The target is a fluoroacetyl-CoA-specific thioesterase-like domain-containing protein from Vagococcus. Its site is a surface of strands and loops, approached here by an antibody Fv.

Target sequence: MYEKEFLVMDTMTAKVMGSGDLPVLATPSLIAAVEETCRDFMKQRLSQEQTSVGVSISCQHLHPTGIGQSFVVKIIEKKFEKRKSEYIFEVADKRTKIAEGTHIRVIVNRQRFMKNLEN

Starting Fv: VH: EVQLVESGGGVVQPGRSLRLSCAASGFTFSDRIMHWVRQAPGKGPEWVAVIGHDNNNKHSADSVKGRFTISRDNSFNTLYLQMNSLGPEDTAVYYCARQSFTFSGSSVRRYLDFWGQGTLVTVSS VL: QSVLTQPPSVSGAPGQRVTISCTGSSSNIGAGEYVHWYQQLPGRAPKLLIFDNNYRPSGVPDRFSGSKSGTSASLAITGLQTEDEAYYYCQSFDVSSGGQVFGGGTKVTVL

Folding the sequences together gives this model.
């Protein structure tokens, strides 16, 4: 289990990101925080030549969170096989659980991954 | 042991600038939301600014917006406050403070659990 | 002028009970925002005493207690001791400004 706290500011809102009209935490920004939390957790098992990339995410964004408030991402790694990690996540603010879902990341070699983009 | 040590305070003339530093130790600094709070002599604290995990995620009080900039360097475990266009109303002890959280059911409780010793800024002509 | 209003002082004899009020508005305490309390000894930094209205951090004696109702909060100190002589500040979050707000402080005098 791993947890990380995030501050909501105007650049993370739906209004500023263009994903909605209201000045509340945008779902894409919440998803980015979930990915960052999983990435940070995975760093502990990676060599210098490795990183992880996200391959899927499923998220239900249940409640809004306003600017100046914070939220916490909590992850549990359900499964790790070879190069693939599967996560369950919950996200909460001071009032309630605001999101939940699943995320999958895959370990890759940094140089090989970037080289394949060039070809 | 958690420690927060502020520095960079001093006496400056109105209109000048100062940069405050806060050295953190005893915890994972990069994982914590951090604040600057100031306290004018004989008065209660006044919140100044908050920063998330990086320098792109910050918010300041209206009284200092446009003049003060909070920032952090996670590789040196240091929080900063750049203070420009200082006036007499900015005279205060400046504290850095750490935000903490605990789960309570499906919600999260938040509070400022640790404050540094403070550094005095005096703006006088 | 502080956003949250506290009396400037209260006093009591050792062993007595004192209370400190903290009055906010519809944009902070009245919006359901939590209240936190800090103790500040002379020449020292503030120290968290009560969080989320009525919870004590580890190491804070149970003679300190907090409550909240409507737009106001209260800190109670029972069994007053000489080391309780200090300034006490309340703090909340203001939804209209998006920032934290504090009271002006209350000096507790013992004897």
């Amino acid at each position: 289990m791993y947890e990380k706290e995030f501050l909501v500011m105007d650049t993370m809102t739906a209004k500023v990101m263009g994903s909605g009209d209201l000045p509340v935490l945008a779902t894409p920004s919440l998803i980015a925080a979930v990915e960052e939390t999983c990435r940070d957790f995975m760093k502990q098992r990676l060599s210098q030549e490795q990183t992880s990339v996200g391959v899927s995410i499923s998220c239900q964004h249940l409640h809004p969170t306003g600017i100046g408030q914070s939220f916490v991402v909590k992850i549990i790694e359900k499964k790790f096989e070879k190069r693939k990690s599967e996560y369950i996540f919950e996200v909460a603010d001071k009032r309630t659980k605001i999101a939940e879902g699943t995320h999958i990341r895959v370990i890759v070699n940094r140089q090989r991954f970037m080289k394949n983009l060039e070809n | 042991e958690v420690q927060l040590v502020e520095s960079g305070g001093g006496v400056v003339q109105p209109g000048r600038s100062l940069r405050l530093s806060c050295a953190a130790s005893g915890f994972t600094f990069s994982d914590r939301i951090m604040h600057w709070v100031r306290q004018a002599p004989g008065k209660g604290p006044e919140w100044v600014a908050v920063i998330g995990h990086d320098n792109n995620n910050k918010h300041s009080a209206d009284s200092v917006k446009g003049r003060f900039t909070i920032s952090r360097d996670n590789s040196f475990n240091t929080l900063y406050l750049q203070m420009n266009s200082l006036g007499p109303e900015d005279t205060a002890v400046y504290y850095c403070a750490r935000q903490s959280f605990t789960f309570s059911g499906s919600s999260v409780r938040r509070y400022l659990d640790f404050w540094g010793q403070g550094t005095l800024v005096t703006v006088s002509s | 002028q502080s956003v949250l209003t506290q009396p400037p002082s209260v006093s009591g004899a050792p062993g007595q009970r004192v209370t400190i009020s903290c009055t906010g508005s519809s944009s902070n305490i009245g919006a359901g925002e939590y209240v936190h309390w800090y103790q500040q000894l002379p020449g020292r930094a503030p120290k968290l005493l009560i969080f989320d209205n009525n919870y004590r951090p580890s190491g804070v004696p149970d003679r300190f207690s907090g409550s909240k109702s409507g737009t106001s909060a209260s800190l109670a100190i029972t069994g007053l001791q000489t080391e309780d002589e200090a300034y006490y500040y309340c703090q909340s979050f203001d939804v209209s400004s998006g920032g934290q707000v504090f009271g002006g402080g209350t000096k507790v005098t013992v004897l």

The site includes the E3–L7 strand, a patch around V72 and A92, and a basic loop carrying K94 and R95. Binder residues are marked VH or VL, and unmarked ones are the target's. Numbering is sequential along each chain. All structures and effects on binding are computed, and none has been tested experimentally.

## Mutant 1

VH R110, in CDR-H3, hydrogen-bonds to S70 and lies near K94. What does VH R110L do?

Result: Predicted affinity is much higher, and this mutant becomes the template for further swaps. Leucine rests against S70, and VH I33 gains a backbone hydrogen bond to E5. Removing a positive charge beside K94 probably relieves repulsion.

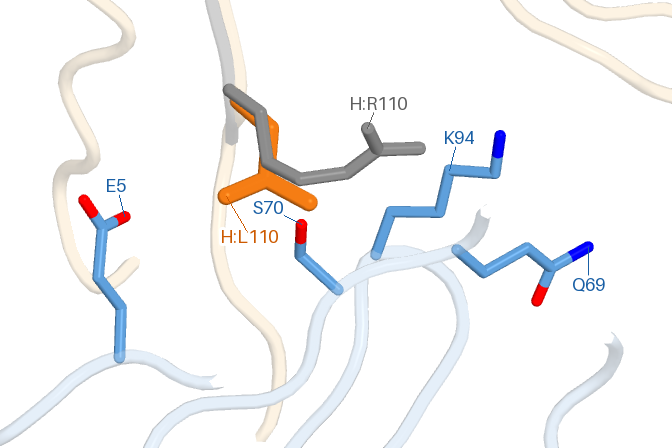
VH R110L with E5, Q69, S70 and K94, showing the old side chain in gray, the new in orange and target residues in blue. In every panel, a dashed line is a polar contact in that particular model; the text counts only contacts that most of the models share.

## Mutant 2

VH V50 touches L7, while VL E33 forms salt bridges with K94 and R95. How do VH V50I and VL E33G fare together?

Result: The pair ranks far below the template. Isoleucine still meets L7, but glycine makes no lasting contact. The lost salt bridges are the likelier cause, though the swaps are not separated.

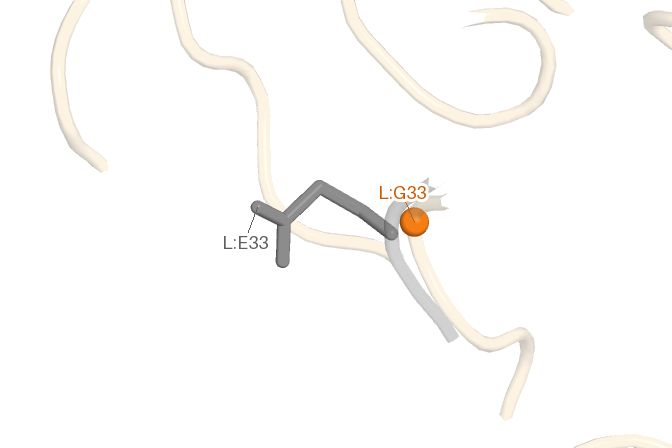
VL E33G, with the old binder overlaid on the new pose and no target residue near enough to draw.

## Mutant 3

In CDR-H3, VH F103 lies against E3, V72, K74 and A92, and VH S107 against R95 and T96. What follows from VH F103M with VH S107D?

Result: This is a much poorer predicted binder. Methionine keeps only V72 and K74, aspartate has no stable partner, and the loop's backbone hydrogen bonds to D93 and K97 disappear. Either swap could be unseating the loop.

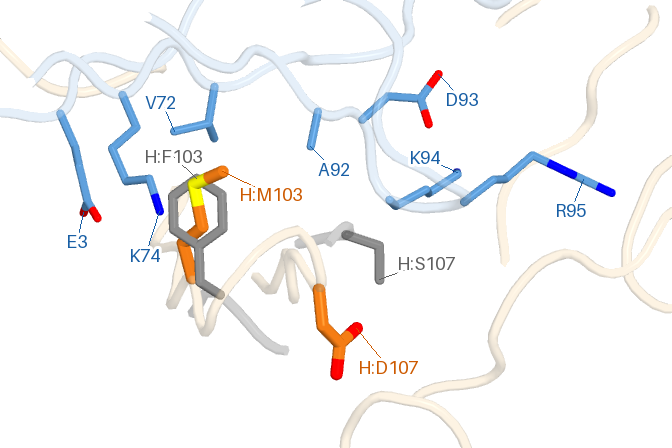
VH F103M and VH S107D with E3, V72, K74, A92 and D93–R95.

## Mutant 4

What if VH F103R replaces the ring over V72 and A92, while VL E33Y replaces the acid paired with K94 and R95?

Result: The mutant is far inferior by the score. Arginine forms salt bridges with E3 and E90 but leaves V72 and A92 and sits near positive K74. Tyrosine touches K94 and R95 without pairing charges. Both changes may contribute.

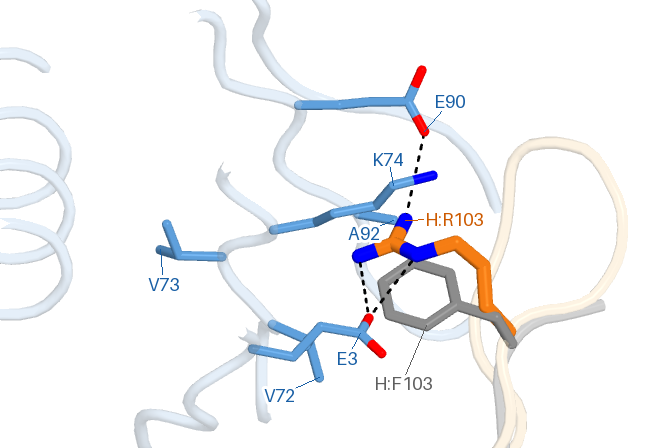
VH F103R with E3, V72, K74, E90 and A92.

## Mutant 5

VH H59, in CDR-H2, only grazes I67 and G68. Does VH H59K matter?

Result: It ranks about level, and the template stays. Lysine reaches M9, a contact that apparently adds little.

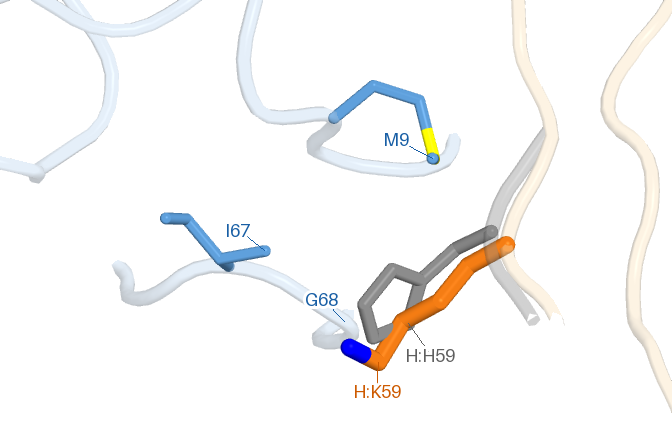
VH H59K with M9, I67 and G68.

## Mutant 6

VH G52, also in CDR-H2, makes faint contact with L7. What happens with VH G52K?

Result: Predicted affinity is much lower. The Fv cannot be placed reliably, so contacts offer no explanation. A long, positive side chain may fit poorly here.

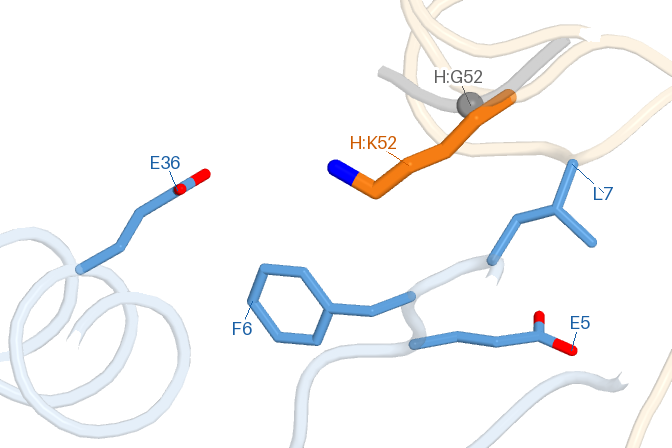
VH G52K with E5, F6, L7 and E36.

## Mutant 7

VH D31 brushes E5, and VH F101 covers E3, E5 and V72. How does VH D31Y with VH F101N compare?

Result: It ranks far lower, and its modelled placement is uncertain. Losing the aromatic cover of VH F101 is a plausible cause, but the tyrosine cannot be excluded.

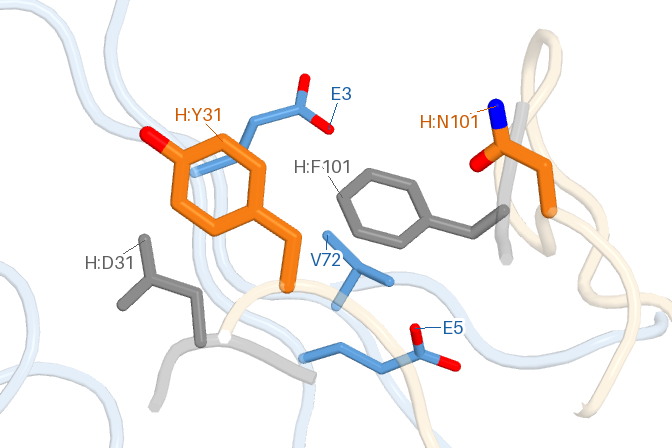
VH F101N and VH D31Y with E3, E5 and V72.

## Mutant 8

VL E33, in CDR-L1, pairs with K94 and R95. What does VL E33P do alone?

Result: The mutant is a poorer predicted binder. Proline scarcely reaches K94, and both salt bridges vanish. As with glycine and tyrosine here, the missing negative charge probably matters.

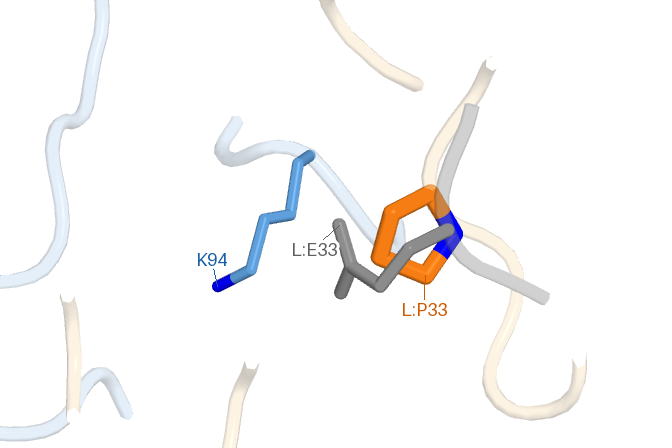
VL E33P with K94, the old binder overlaid on the new pose.

## Mutant 9

VH D31, in CDR-H1, has only a glancing contact with E5. What about VH D31S?

Result: Predicted affinity is essentially unchanged, and the swap is not kept. Serine is equally peripheral, suggesting that the aspartate contributes little.

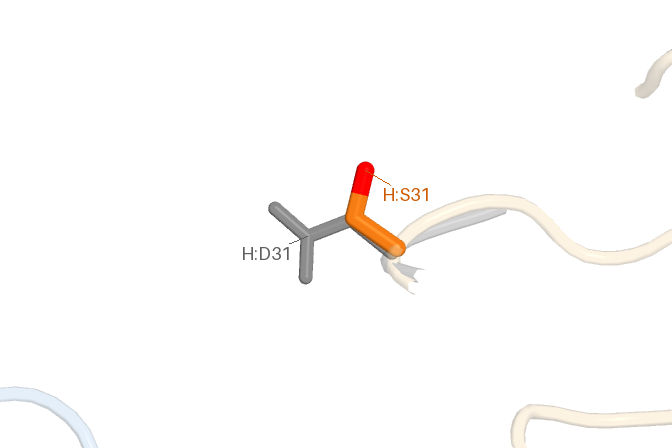
VH D31S, with no target residue near enough to draw.

## Mutant 10

VH H59 skims I67 and G68. VH V108 touches V72 and D93 and shares a backbone hydrogen bond with D93. What comes of VH H59Y plus VH V108P?

Result: The pair is far inferior by the score, and no dependable pose emerges. Proline lacks an amide hydrogen and restricts the backbone, so it may disrupt the pairing with D93, although its effect is not isolated.

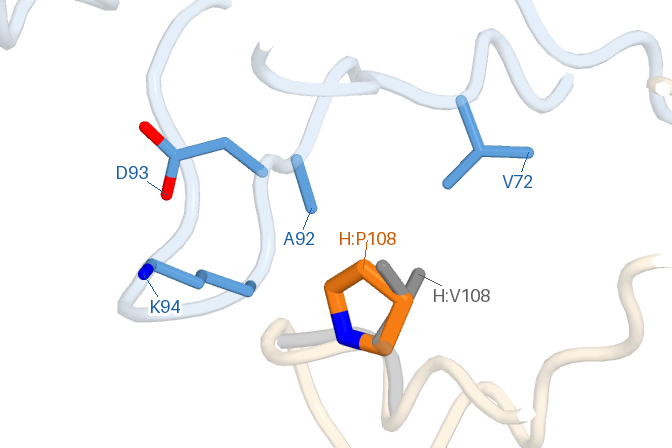
VH V108P with V72, A92, D93 and K94.

## Mutant 11

VH L110 rests on S70, and VH D31 hardly meets E5. Where does VH L110K with VH D31S rank?

Result: It ranks lower. Lysine gains a salt bridge with E5 and hydrogen bonds to S70, but VH I33 loses its bond to E5 and its contact with F6. Serine has no steady partner. Since VH D31S alone is neutral, the restored positive charge is the likely cause.

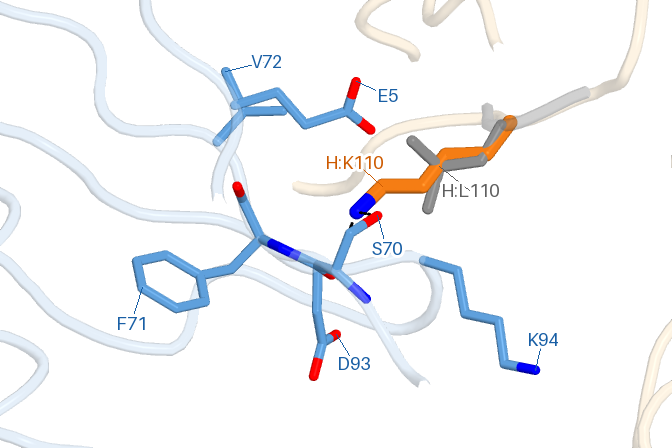
VH L110K with E5, S70, V72, D93 and K94.

## Mutant 12

VH N57 touches L7 and M9 and hydrogen-bonds to the L7 backbone. How does VH N57W fare?

Result: Predicted affinity is lower. Tryptophan spreads across L7, M9 and M12, but the bond to L7 goes, as does that between VH I33 and E5. Added surface seemingly does not repay those losses.

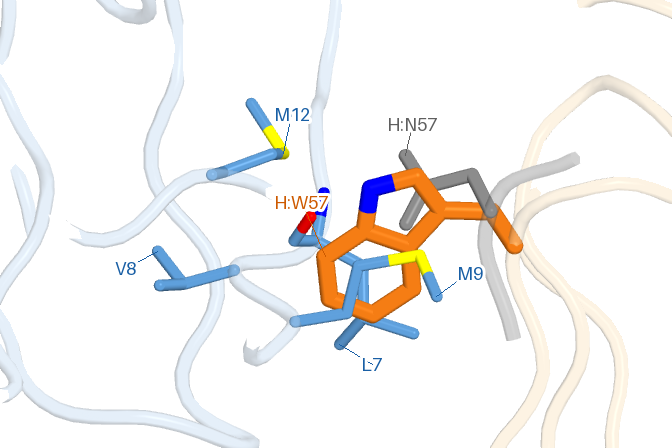
VH N57W with L7, V8, M9 and M12.

## Mutant 13

VH G52 just reaches L7, and VH F103 contacts E3, V72, K74 and A92. What do VH G52D and VH F103W do together?

Result: This is a better predicted binder and becomes the template. Aspartate takes over the hydrogen bond to the L7 backbone from VH N57. Tryptophan covers V72, K74, E90 and A92 and hydrogen-bonds to E3. Its broad ring and polar NH seem suited to this mixed patch, but either swap could supply the gain.

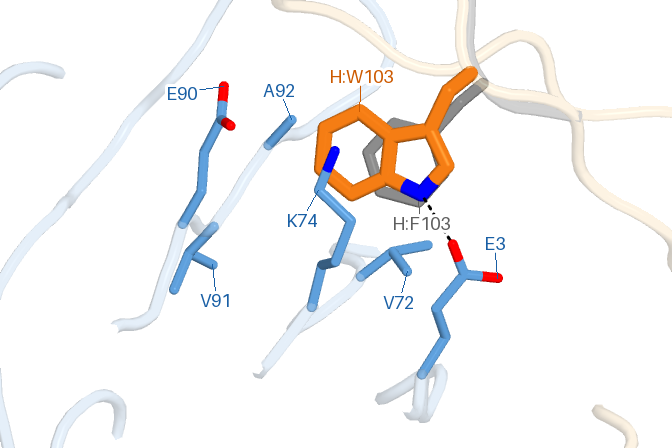
VH F103W with E3, V72, K74, E90 and A92.

## Mutant 14

VH I33 lies along E5, F6 and L7, while VH S107 now touches T96. What is the effect of VH I33L with VH S107R?

Result: The mutant ranks higher, and both swaps enter the template. Leucine retains only E5, whereas arginine stretches along K94, R95 and T96 and hydrogen-bonds to the K94 backbone. That reach may outweigh the like charges, though neither swap is tested alone.

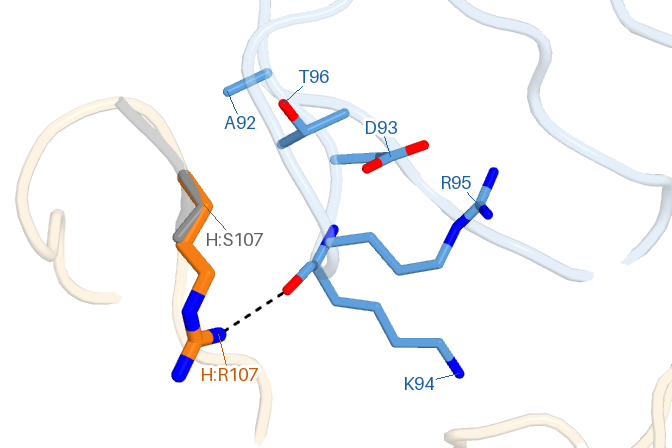
VH S107R with A92, D93, K94, R95 and T96.

## Mutant 15

VH L33 contacts E5, and VL G98, in CDR-L3, grazes I67 and G68. How do VH L33Y and VL G98Q perform?

Result: Predicted affinity is far lower, so the template stands. Tyrosine hydrogen-bonds to the backbone of E5, F6 and L7, and glutamine meets I67. However, VH D52 loses L7 and VH H53 loses F6, suggesting that the ring displaces CDR-H2. The glutamine may also play a part.

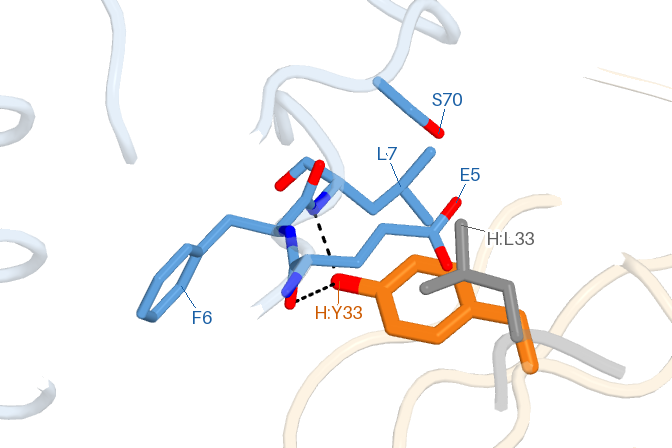
VH L33Y with E5, F6, L7 and S70.

## Which design ranks highest?

Mutant 14 does, far above the starting Fv. It carries VH I33L, VH G52D, VH F103W, VH S107R and VH R110L, with VL unchanged, and its interface is predicted with confidence.

Final Fv: VH: EVQLVESGGGVVQPGRSLRLSCAASGFTFSDRLMHWVRQAPGKGPEWVAVIDHDNNNKHSADSVKGRFTISRDNSFNTLYLQMNSLGPEDTAVYYCARQSFTWSGSRVRLYLDFWGQGTLVTVSS VL: QSVLTQPPSVSGAPGQRVTISCTGSSSNIGAGEYVHWYQQLPGRAPKLLIFDNNYRPSGVPDRFSGSKSGTSASLAITGLQTEDEAYYYCQSFDVSSGGQVFGGGTKVTVL

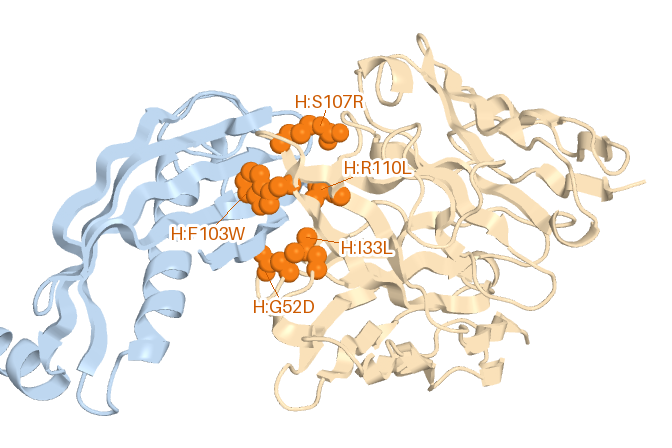
The final complex, with the target pale blue, the binder pale orange and side chains that differ from the start as orange spheres.

## What does this target want?

The predictions favor an interface led by CDR-H3, with aromatic rings at VH 101 and VH 103 over V72, and backbone hydrogen bonds from VH S106 and VH V108 to K97 and D93. The clearest lessons concern charge near K94: uncharged leucine is preferred to arginine or lysine at VH 110, and glutamate is worth keeping at VL 33.

Along the E5–L7 strand, they favor preserving the hydrogen bonds from CDR-H2 to the target's backbone. VH D52 with VH W103, and VH L33 with VH R107, are supported only as pairs.

They disfavor lysine at VH 52 and tryptophan at VH 57 and, less certainly, tyrosine at VH 33, aspartate at VH 107 and proline at VH 108. New contacts often fail to raise predicted affinity when they cost established hydrogen bonds or salt bridges.